Scientist: How does a small protein grip a site where strand backbone and greasy side chains lie among charged groups that favor water? The target is bacterial photoactive yellow protein, and the design is a 71-residue minibinder.

Target: MEIIKFGNDNIENTLAKMKDSELDDLAFGAIQLDAAGTILQYNAAEGDITGRDPKAVIGKNFFRDVAPCTDSREFRGRFEDGVKDGNLNSMFEYVFDYEMQPTKVKVHMKTSLSGDSYWVFVKRV

Starting binder: GRIILSFDDDPEDYKRALRIVLERLESPEAKEKFRELFEEFEEEGLELEEFFSKMDEDLLEEVARILRKYQ

Co-folded model of the target and the binder:
Amino acid sequence: MEIIKFGNDNIENTLAKMKDSELDDLAFGAIQLDAAGTILQYNAAEGDITGRDPKAVIGKNFFRDVAPCTDSREFRGRFEDGVKDGNLNSMFEYVFDYEMQPTKVKVHMKTSLSGDSYWVFVKRV
Amino acid sequence: GRIILSFDDDPEDYKRALRIVLERLESPEAKEKFRELFEEFEEEGLELEEFFSKMDEDLLEEVARILRKYQ
Repeated sequence: MEIIKFGNDNIENTLAKMKDSELDDLAFGAIQLDAAGTILQYNAAEGDITGRDPKAVIGKNFFRDVAPCTDSREFRGRFEDGVKDGNLNSMFEYVFDYEMQPTKVKVHMKTSLSGDSYWVFVKRV
Repeated sequence: GRIILSFDDDPEDYKRALRIVLERLESPEAKEKFRELFEEFEEEGLELEEFFSKMDEDLLEEVARILRKYQ
């Protein structure tokens, strides 16, 4: 049994113990990005929120290709600042609206435990 | 595989999710067992790990299914 909480300060420790296949067992969206915003992982819950096929978006750029509504100071800017600082940990509300019905979400971005990738967790509000 | 239980870290949100579980459990036996444990959880202020550790695997699987569906 594993308990995983959206917004928990230590969520990257729990995620590091999960198999890739277990990412789809989360009740909230989970996206893993590299430093350039390339999608490494995209779970089923995120696909339910955004209408994207999780397998079809792997390897695409999140900000340029998949979610251009996030190409903003408030989202991409926080991501890039956190990557440069080596300590991404940001939580904020946002509206996803690119090729989907506008959906208000809460976003938590966090550096992965290994430090070479970055989590973006998403839930509806 | 192992059972994954995912929640919001905010206690008000995860307590609301647990009340939804109580409503959605179909078996009267599962519902009564969950109700007893949930009352103890609220009265004694148990941690989520301790609360769920008191459930058998069949109940945990059903709870996890409901949480994934209704959160």

Colleague: The starting binder lays a strand alongside the target's N-terminal strand, pairing with the backbone of target E2, I4 and F6, while its helices add side-chain contacts. Nothing here is measured; all structures and changes in binding are predictions. Each round alters the best design so far, which we call the template.

Scientist: The first round is L5I+D9N. What do those residues touch, and what happens?

Colleague: Binder L5 rests against target M1 and I3, and binder D9 against target K5 and N8. Both also make backbone hydrogen bonds. Computed binding goes up, and this becomes the template. The backbone bonds persist, binder I5 keeps target M1 but leaves target I3, and binder N9 keeps its neighbors. Binder F7 now reaches target K5, and binder R68 reaches target L26 and A27. Isoleucine's preference for strands may help, but neither mutation can be credited alone.

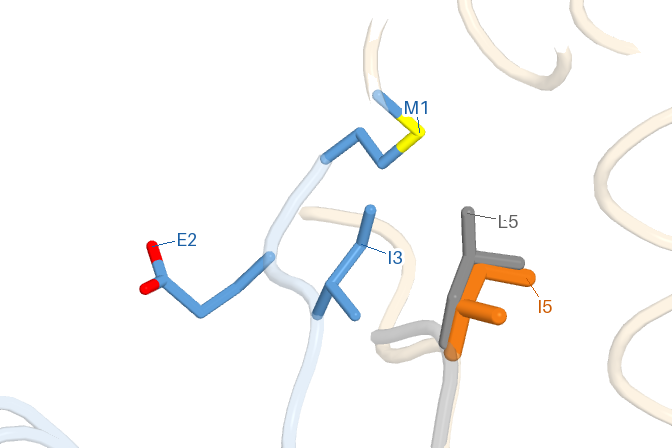
L5I beside target M1, E2 and I3, with the old side chain gray, the new one orange and target residues blue. These views use one predicted model apiece and draw its polar contacts as dashes; a bond that most other predictions lack is treated as absent in the text.

Scientist: What about I3P?

Colleague: Binder I3 makes a backbone hydrogen bond with target E2. With proline, computed binding goes down sharply. That bond survives, but binder F7 loses target I3 and K5, and binder D8 loses a salt bridge to target K106, while binder Y14 gains target K5. The cost may therefore depend on how the rest of this strand sits.

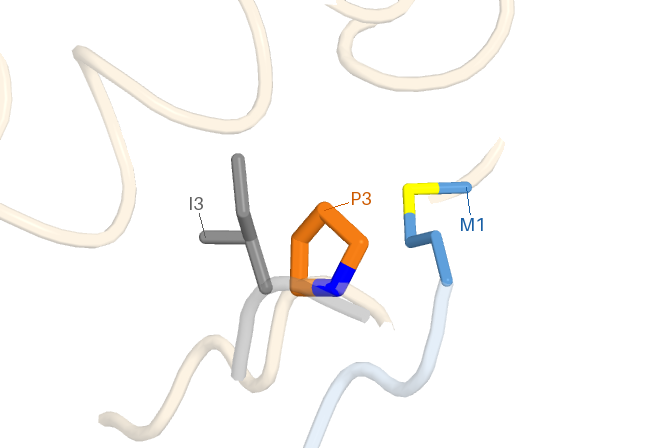
I3P with target M1.

Scientist: And S6Y?

Colleague: Binder S6 nestles among target I4, L26 and F28 and hydrogen-bonds to the backbone of target A27. Computed binding falls steeply. The complex has no reliable predicted arrangement, so I can only infer that the ring is too bulky for the space serine occupies.

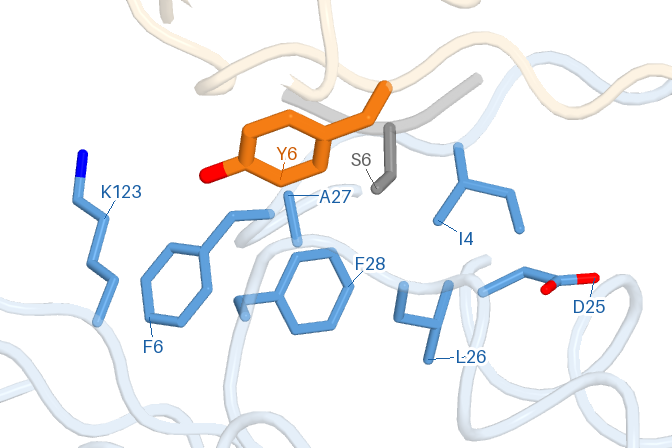
S6Y amid target I4, L26, A27, F28 and their neighbors.

Scientist: What does R2K do?

Colleague: Binder R2 forms salt bridges with target E2 and E22 and a hydrogen bond to the backbone of target K17. Computed binding is about the same, so the template keeps arginine. Lysine touches target M1, E2 and E22 without those bonds. Perhaps a positive charge near the glutamates is enough.

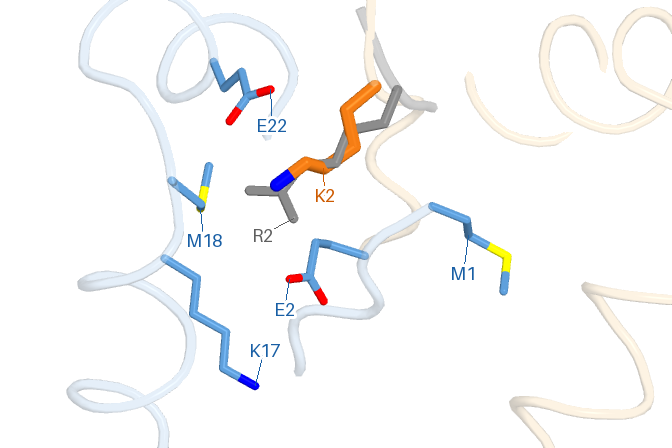
R2K with target M1, E2, K17, M18 and E22.

Scientist: How does I3P+N9E fare?

Colleague: Binder I3 pairs with the backbone of target E2, while binder N9 pairs with target F6 and touches target K5 and N8. Computed binding goes far down. Those contacts remain, and binder E9 even adds a hydrogen bond to target N8, and binder E49 a salt bridge to target K5. The contacts don't explain the loss. Proline alone is already costly on this template, so the glutamate may be blameless.

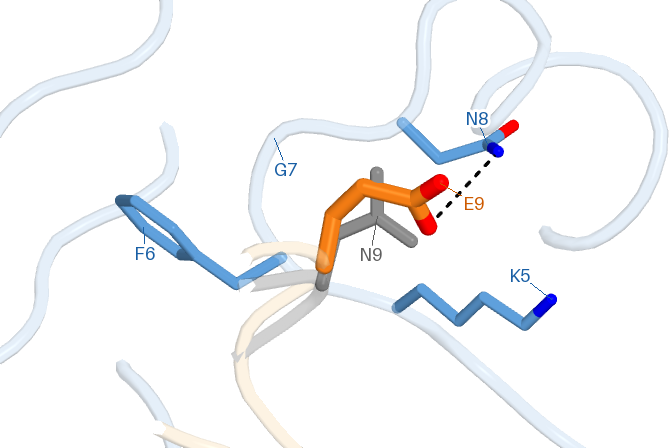
N9E with target K5, F6, G7 and N8.

Scientist: What happens with D8S?

Colleague: In the template, binder D8 forms salt bridges with target K106 and K123. Computed binding goes down. Serine only grazes target F6 and K123, and binder F7 and N9 both lose contact with target K5. The negative charge probably helps secure this end of the strand.

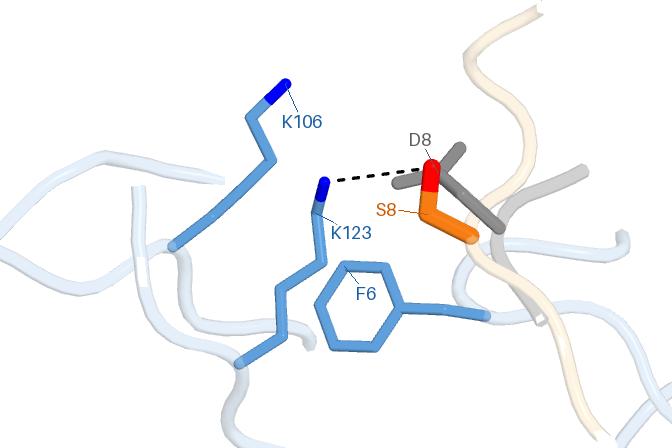
D8S with target F6, K106 and K123.

Scientist: And L48D, in the binder's third helix?

Colleague: Binder L48 just brushes target I3 and K5. The mutation brings a large drop in computed binding. Aspartate gains a salt bridge to target K5, but the strand's contacts shift: binder S6 loses target F28, for example, and binder D8 loses target K106. The new ion pair may not repay the cost of putting a charge in a partly greasy spot.

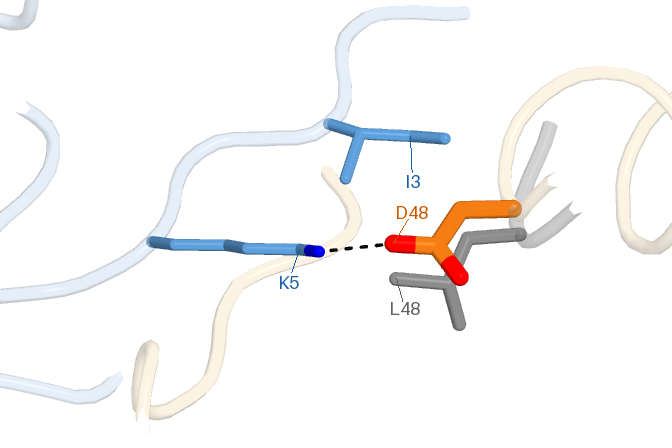
L48D with target I3 and K5.

Scientist: What comes of I4Q+S6W?

Colleague: Binder I4 lies against target E2 and D25, and binder S6 sits by target I4, L26, A27 and F28. Computed binding goes down heavily, with no trustworthy placement of the binder. Crowding by tryptophan would agree with the tyrosine result, though the glutamine's share is unknown.

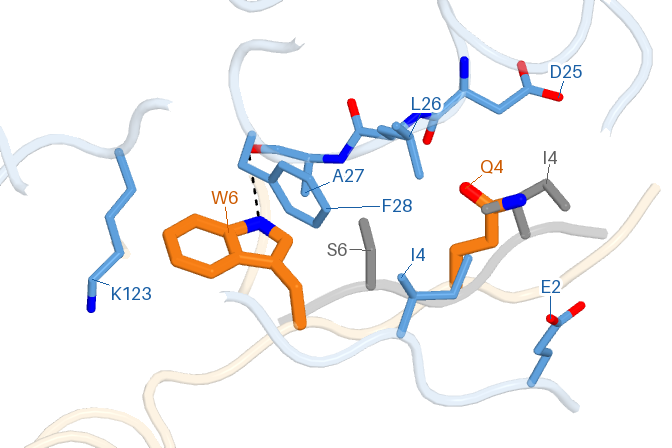
I4Q+S6W with target residues including E2, I4, D25, L26, A27 and F28.

Scientist: And R2Y+I3S?

Colleague: Binder R2 engages target E2, E22 and K17, and binder I3 pairs with target E2. Here too computed binding drops sharply, and the predicted structure is too uncertain to read. Losing the positive charge may contribute, but this round cannot separate the mutations.

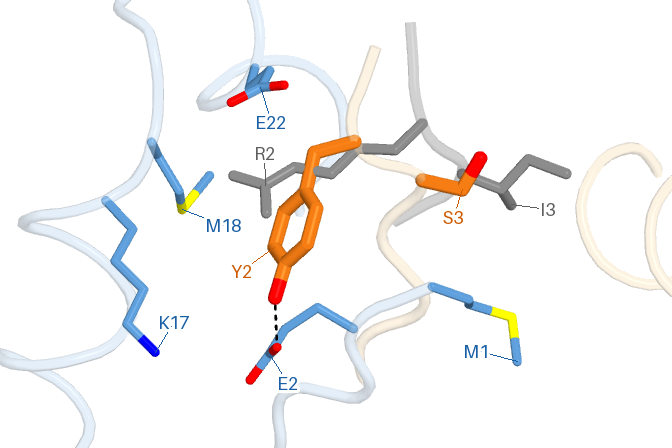
R2Y+I3S with target M1, E2, K17, M18 and E22.

Scientist: What about R68K, in the fourth helix?

Colleague: Binder R68 lies across target D25, L26 and A27. Computed binding goes down a long way. Lysine keeps target D25 and A27 and hydrogen-bonds to the backbone of target D24, but loses target L26. Since the charge is unchanged, arginine's reach and broad, flat tip are probably what suit this loop.

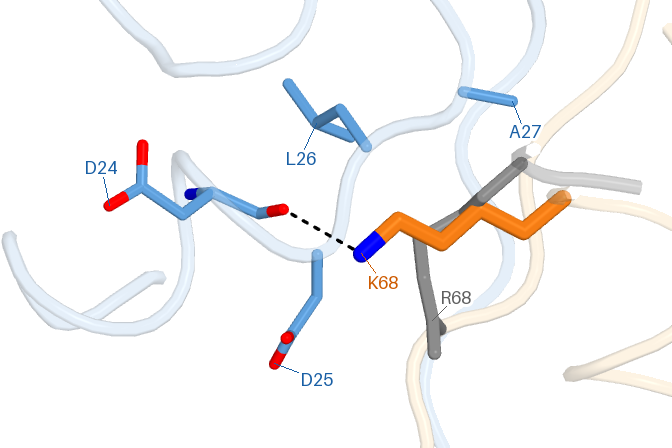
R68K with target D24, D25, L26 and A27.

Scientist: What does F7I do?

Colleague: Binder F7 leans on target I3 and K5, and its backbone pairs with target I4 and F6. Computed binding goes up, and F7I joins the template. Isoleucine keeps the backbone bonds but gives up the ring's contacts. Elsewhere, binder I4 gains target E22, binder I5 regains target I3, and binder S6 trades packing against target I4 and F28 for A27. Binder D8 loses target K106. A smaller, beta-branched residue may let the whole strand settle more favorably.

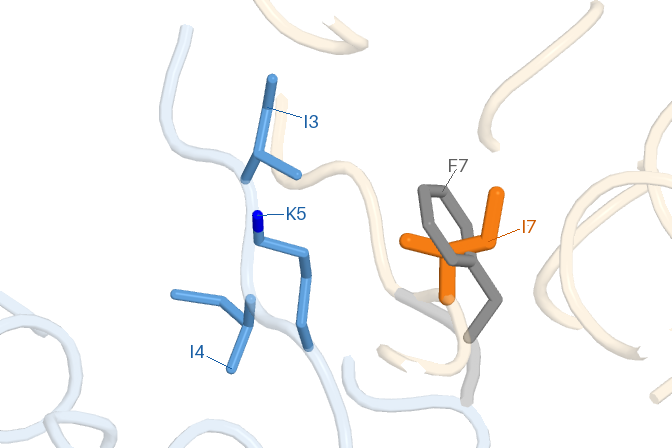
F7I with target I3, I4 and K5.

Scientist: How about R24N+D56S?

Colleague: Binder R24, in the first helix, and D56, in a loop, have no lasting contact with the target. Computed binding holds level, and the template stays. The replacements make no steady contact either, which probably explains it.

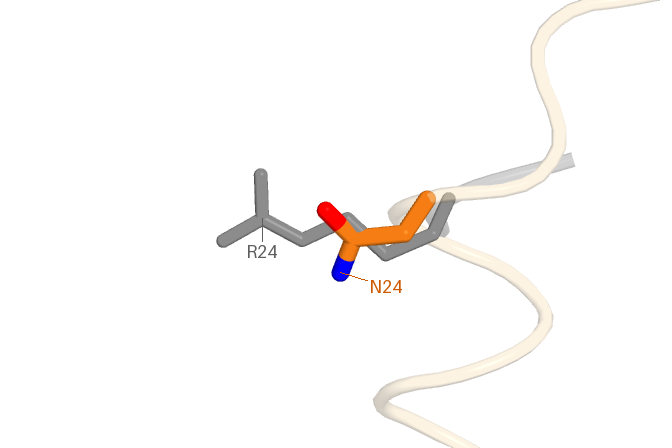
R24N, with no target residue near enough to draw.

Scientist: And S53G?

Colleague: Binder S53, in the third helix, only skims target M1. Computed binding hardly moves, so serine stays. Glycine skims the same residue, suggesting that the hydroxyl contributes little.

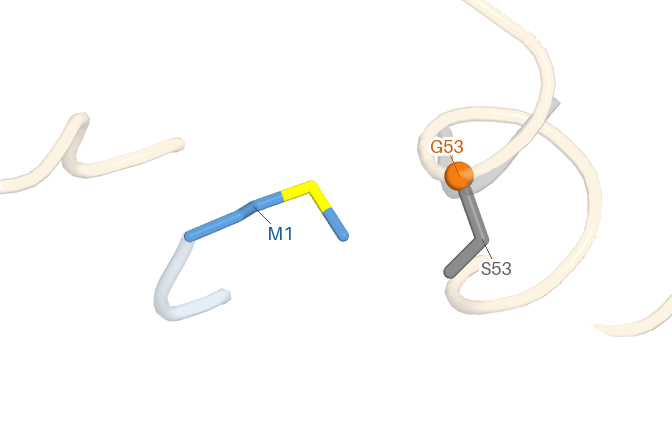
S53G with target M1.

Scientist: What happens with I3P+E61R?

Colleague: Binder I3 still pairs with target E2, while binder E61, in the fourth helix, has no regular target partner. Computed binding is essentially unchanged, and neither mutation is kept. Proline retains the backbone bond and touches target M1, and binder R61 stays uninvolved. The strand may accommodate proline better now that it carries I7, although E61R clouds the comparison.

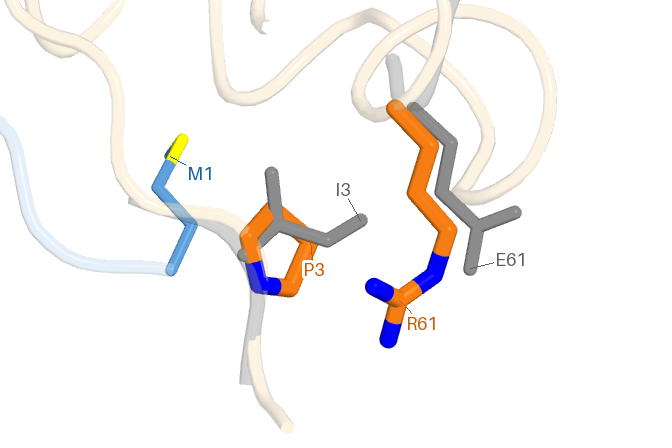
I3P+E61R with target M1.

Scientist: And I3P+E47T?

Colleague: Binder I3 has that same backbone bond, and binder E47 is in a loop without steady target contact. Again computed binding stays level, and the template stands. Proline keeps the bond to target E2, and threonine finds no partner. Tolerance with different companion mutations points toward F7I as the reason, though proline is not tried alone on this template.

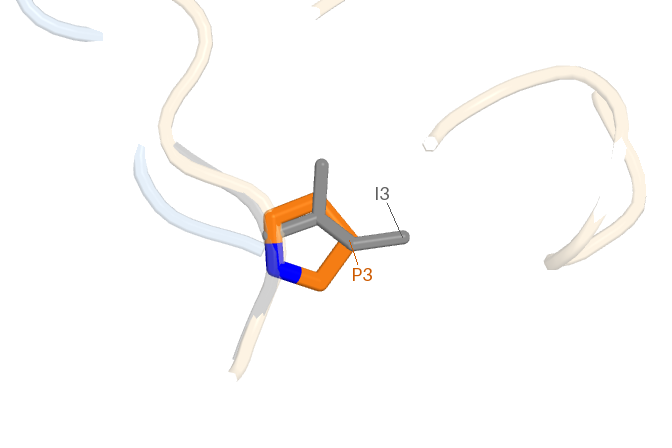
I3P, with no target residue within drawing range.

Scientist: What about A17S+F51L?

Colleague: Binder A17 and F51 belong to the first and third helices, and neither consistently meets the target. There is no real change in computed binding, and the pair is not carried forward. Both new residues stay off the interface, and the fold appears to accept them.

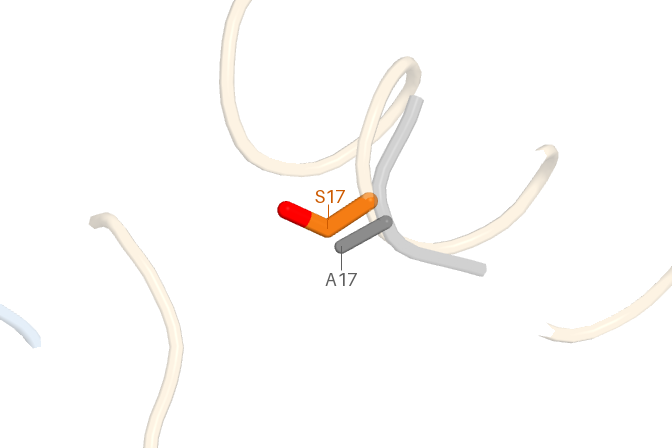
A17S, with no target residue close enough to show.

Scientist: How does I3H+I7W fare?

Colleague: Both binder residues make backbone bonds, I3 with target E2 and I7 with target I4 and F6. Computed binding plunges, and no dependable binding geometry emerges. Tryptophan may be too large, which would fit isoleucine outperforming phenylalanine, but histidine could also be responsible.

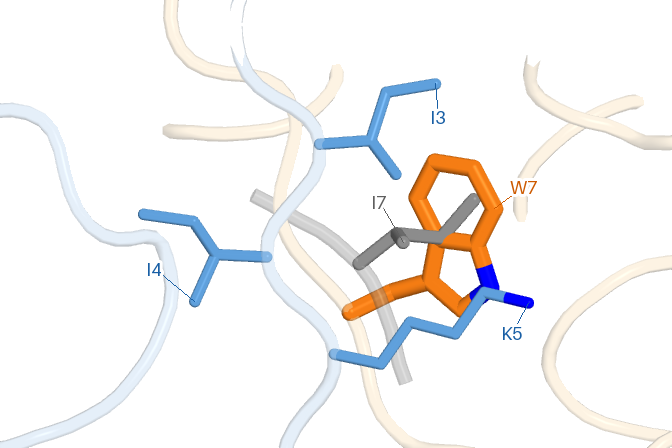
I7W with target I3, I4 and K5.

Scientist: And K69E?

Colleague: Binder K69 is next to R68 in the fourth helix but has no stable target contact. Computed binding stays about where it is, as does the template. Glutamate also has no target partner, so the charge reversal probably goes unfelt at the interface.

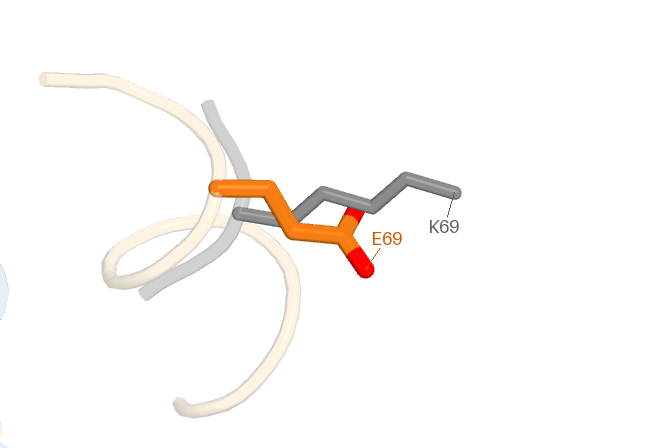
K69E, with no target residue near enough to appear.

Scientist: What does R2Y do alone?

Colleague: Binder R2 still has its salt bridges to target E2 and E22 and its bond to the backbone of target K17. Computed binding goes down. Tyrosine lies against both glutamates but makes none of those bonds. Together with the tolerance of lysine, this suggests that positive charge matters here more than arginine's exact shape.

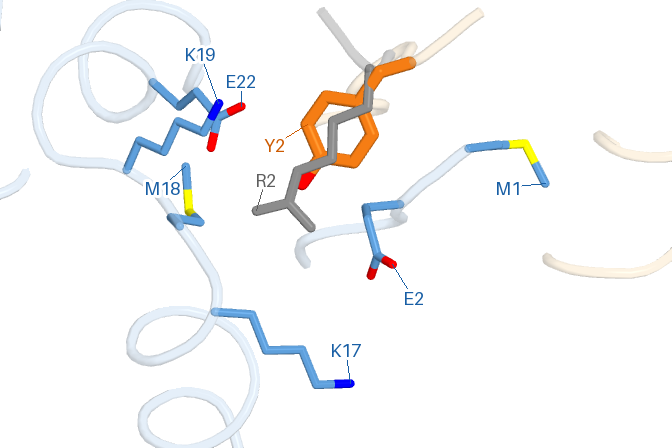
R2Y with target E2, K17, E22 and nearby residues.

Scientist: Which design comes out best overall?

Colleague: The one carrying L5I+F7I+D9N. Its computed binding is far above that of the starting design, and its interface is predicted with confidence.

Final binder: GRIIISIDNDPEDYKRALRIVLERLESPEAKEKFRELFEEFEEEGLELEEFFSKMDEDLLEEVARILRKYQ

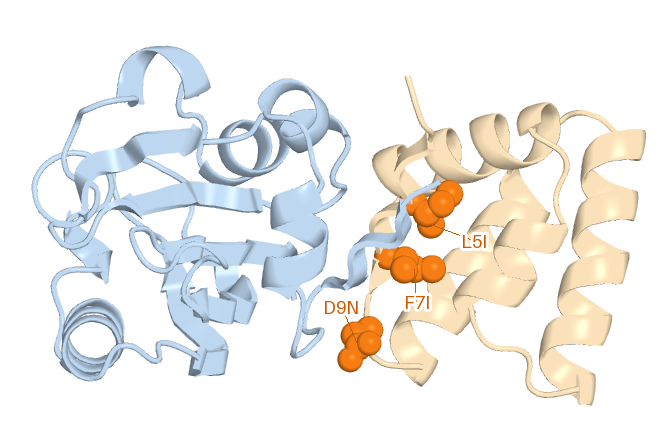
The whole final complex, with the target pale blue, the binder pale orange and the side chains changed by L5I+F7I+D9N as orange spheres.

Scientist: So what does this target want from a binder?

Colleague: The predictions favor a strand whose backbone, at binder positions 3, 5, 7 and 9, pairs with target E2, I4 and F6. Isoleucine is preferred to phenylalanine at position 7, while binder I5 and N9 are supported only as a pair. Position 6 seems to need a small residue such as serine, which can hydrogen-bond to the backbone of target A27.

They also favor complementary charges at the strand's ends: arginine or lysine at binder position 2, near target E2 and E22, and aspartate at position 8, which joins binder D13 at target K123. From the helices, binder F52 and L60 cover target M1, and F52 also meets target I3, though neither position is varied. Binder position 68 does better with arginine, beside target D25.

The changes to avoid are large rings at binder position 6, loss of charge at 2 or 8, aspartate at 48 and lysine at 68. Tryptophan at 7 is suspect, and proline at 3 is costly on one template and brings no predicted gain on the other. The mutations tried away from the interface leave computed binding about the same.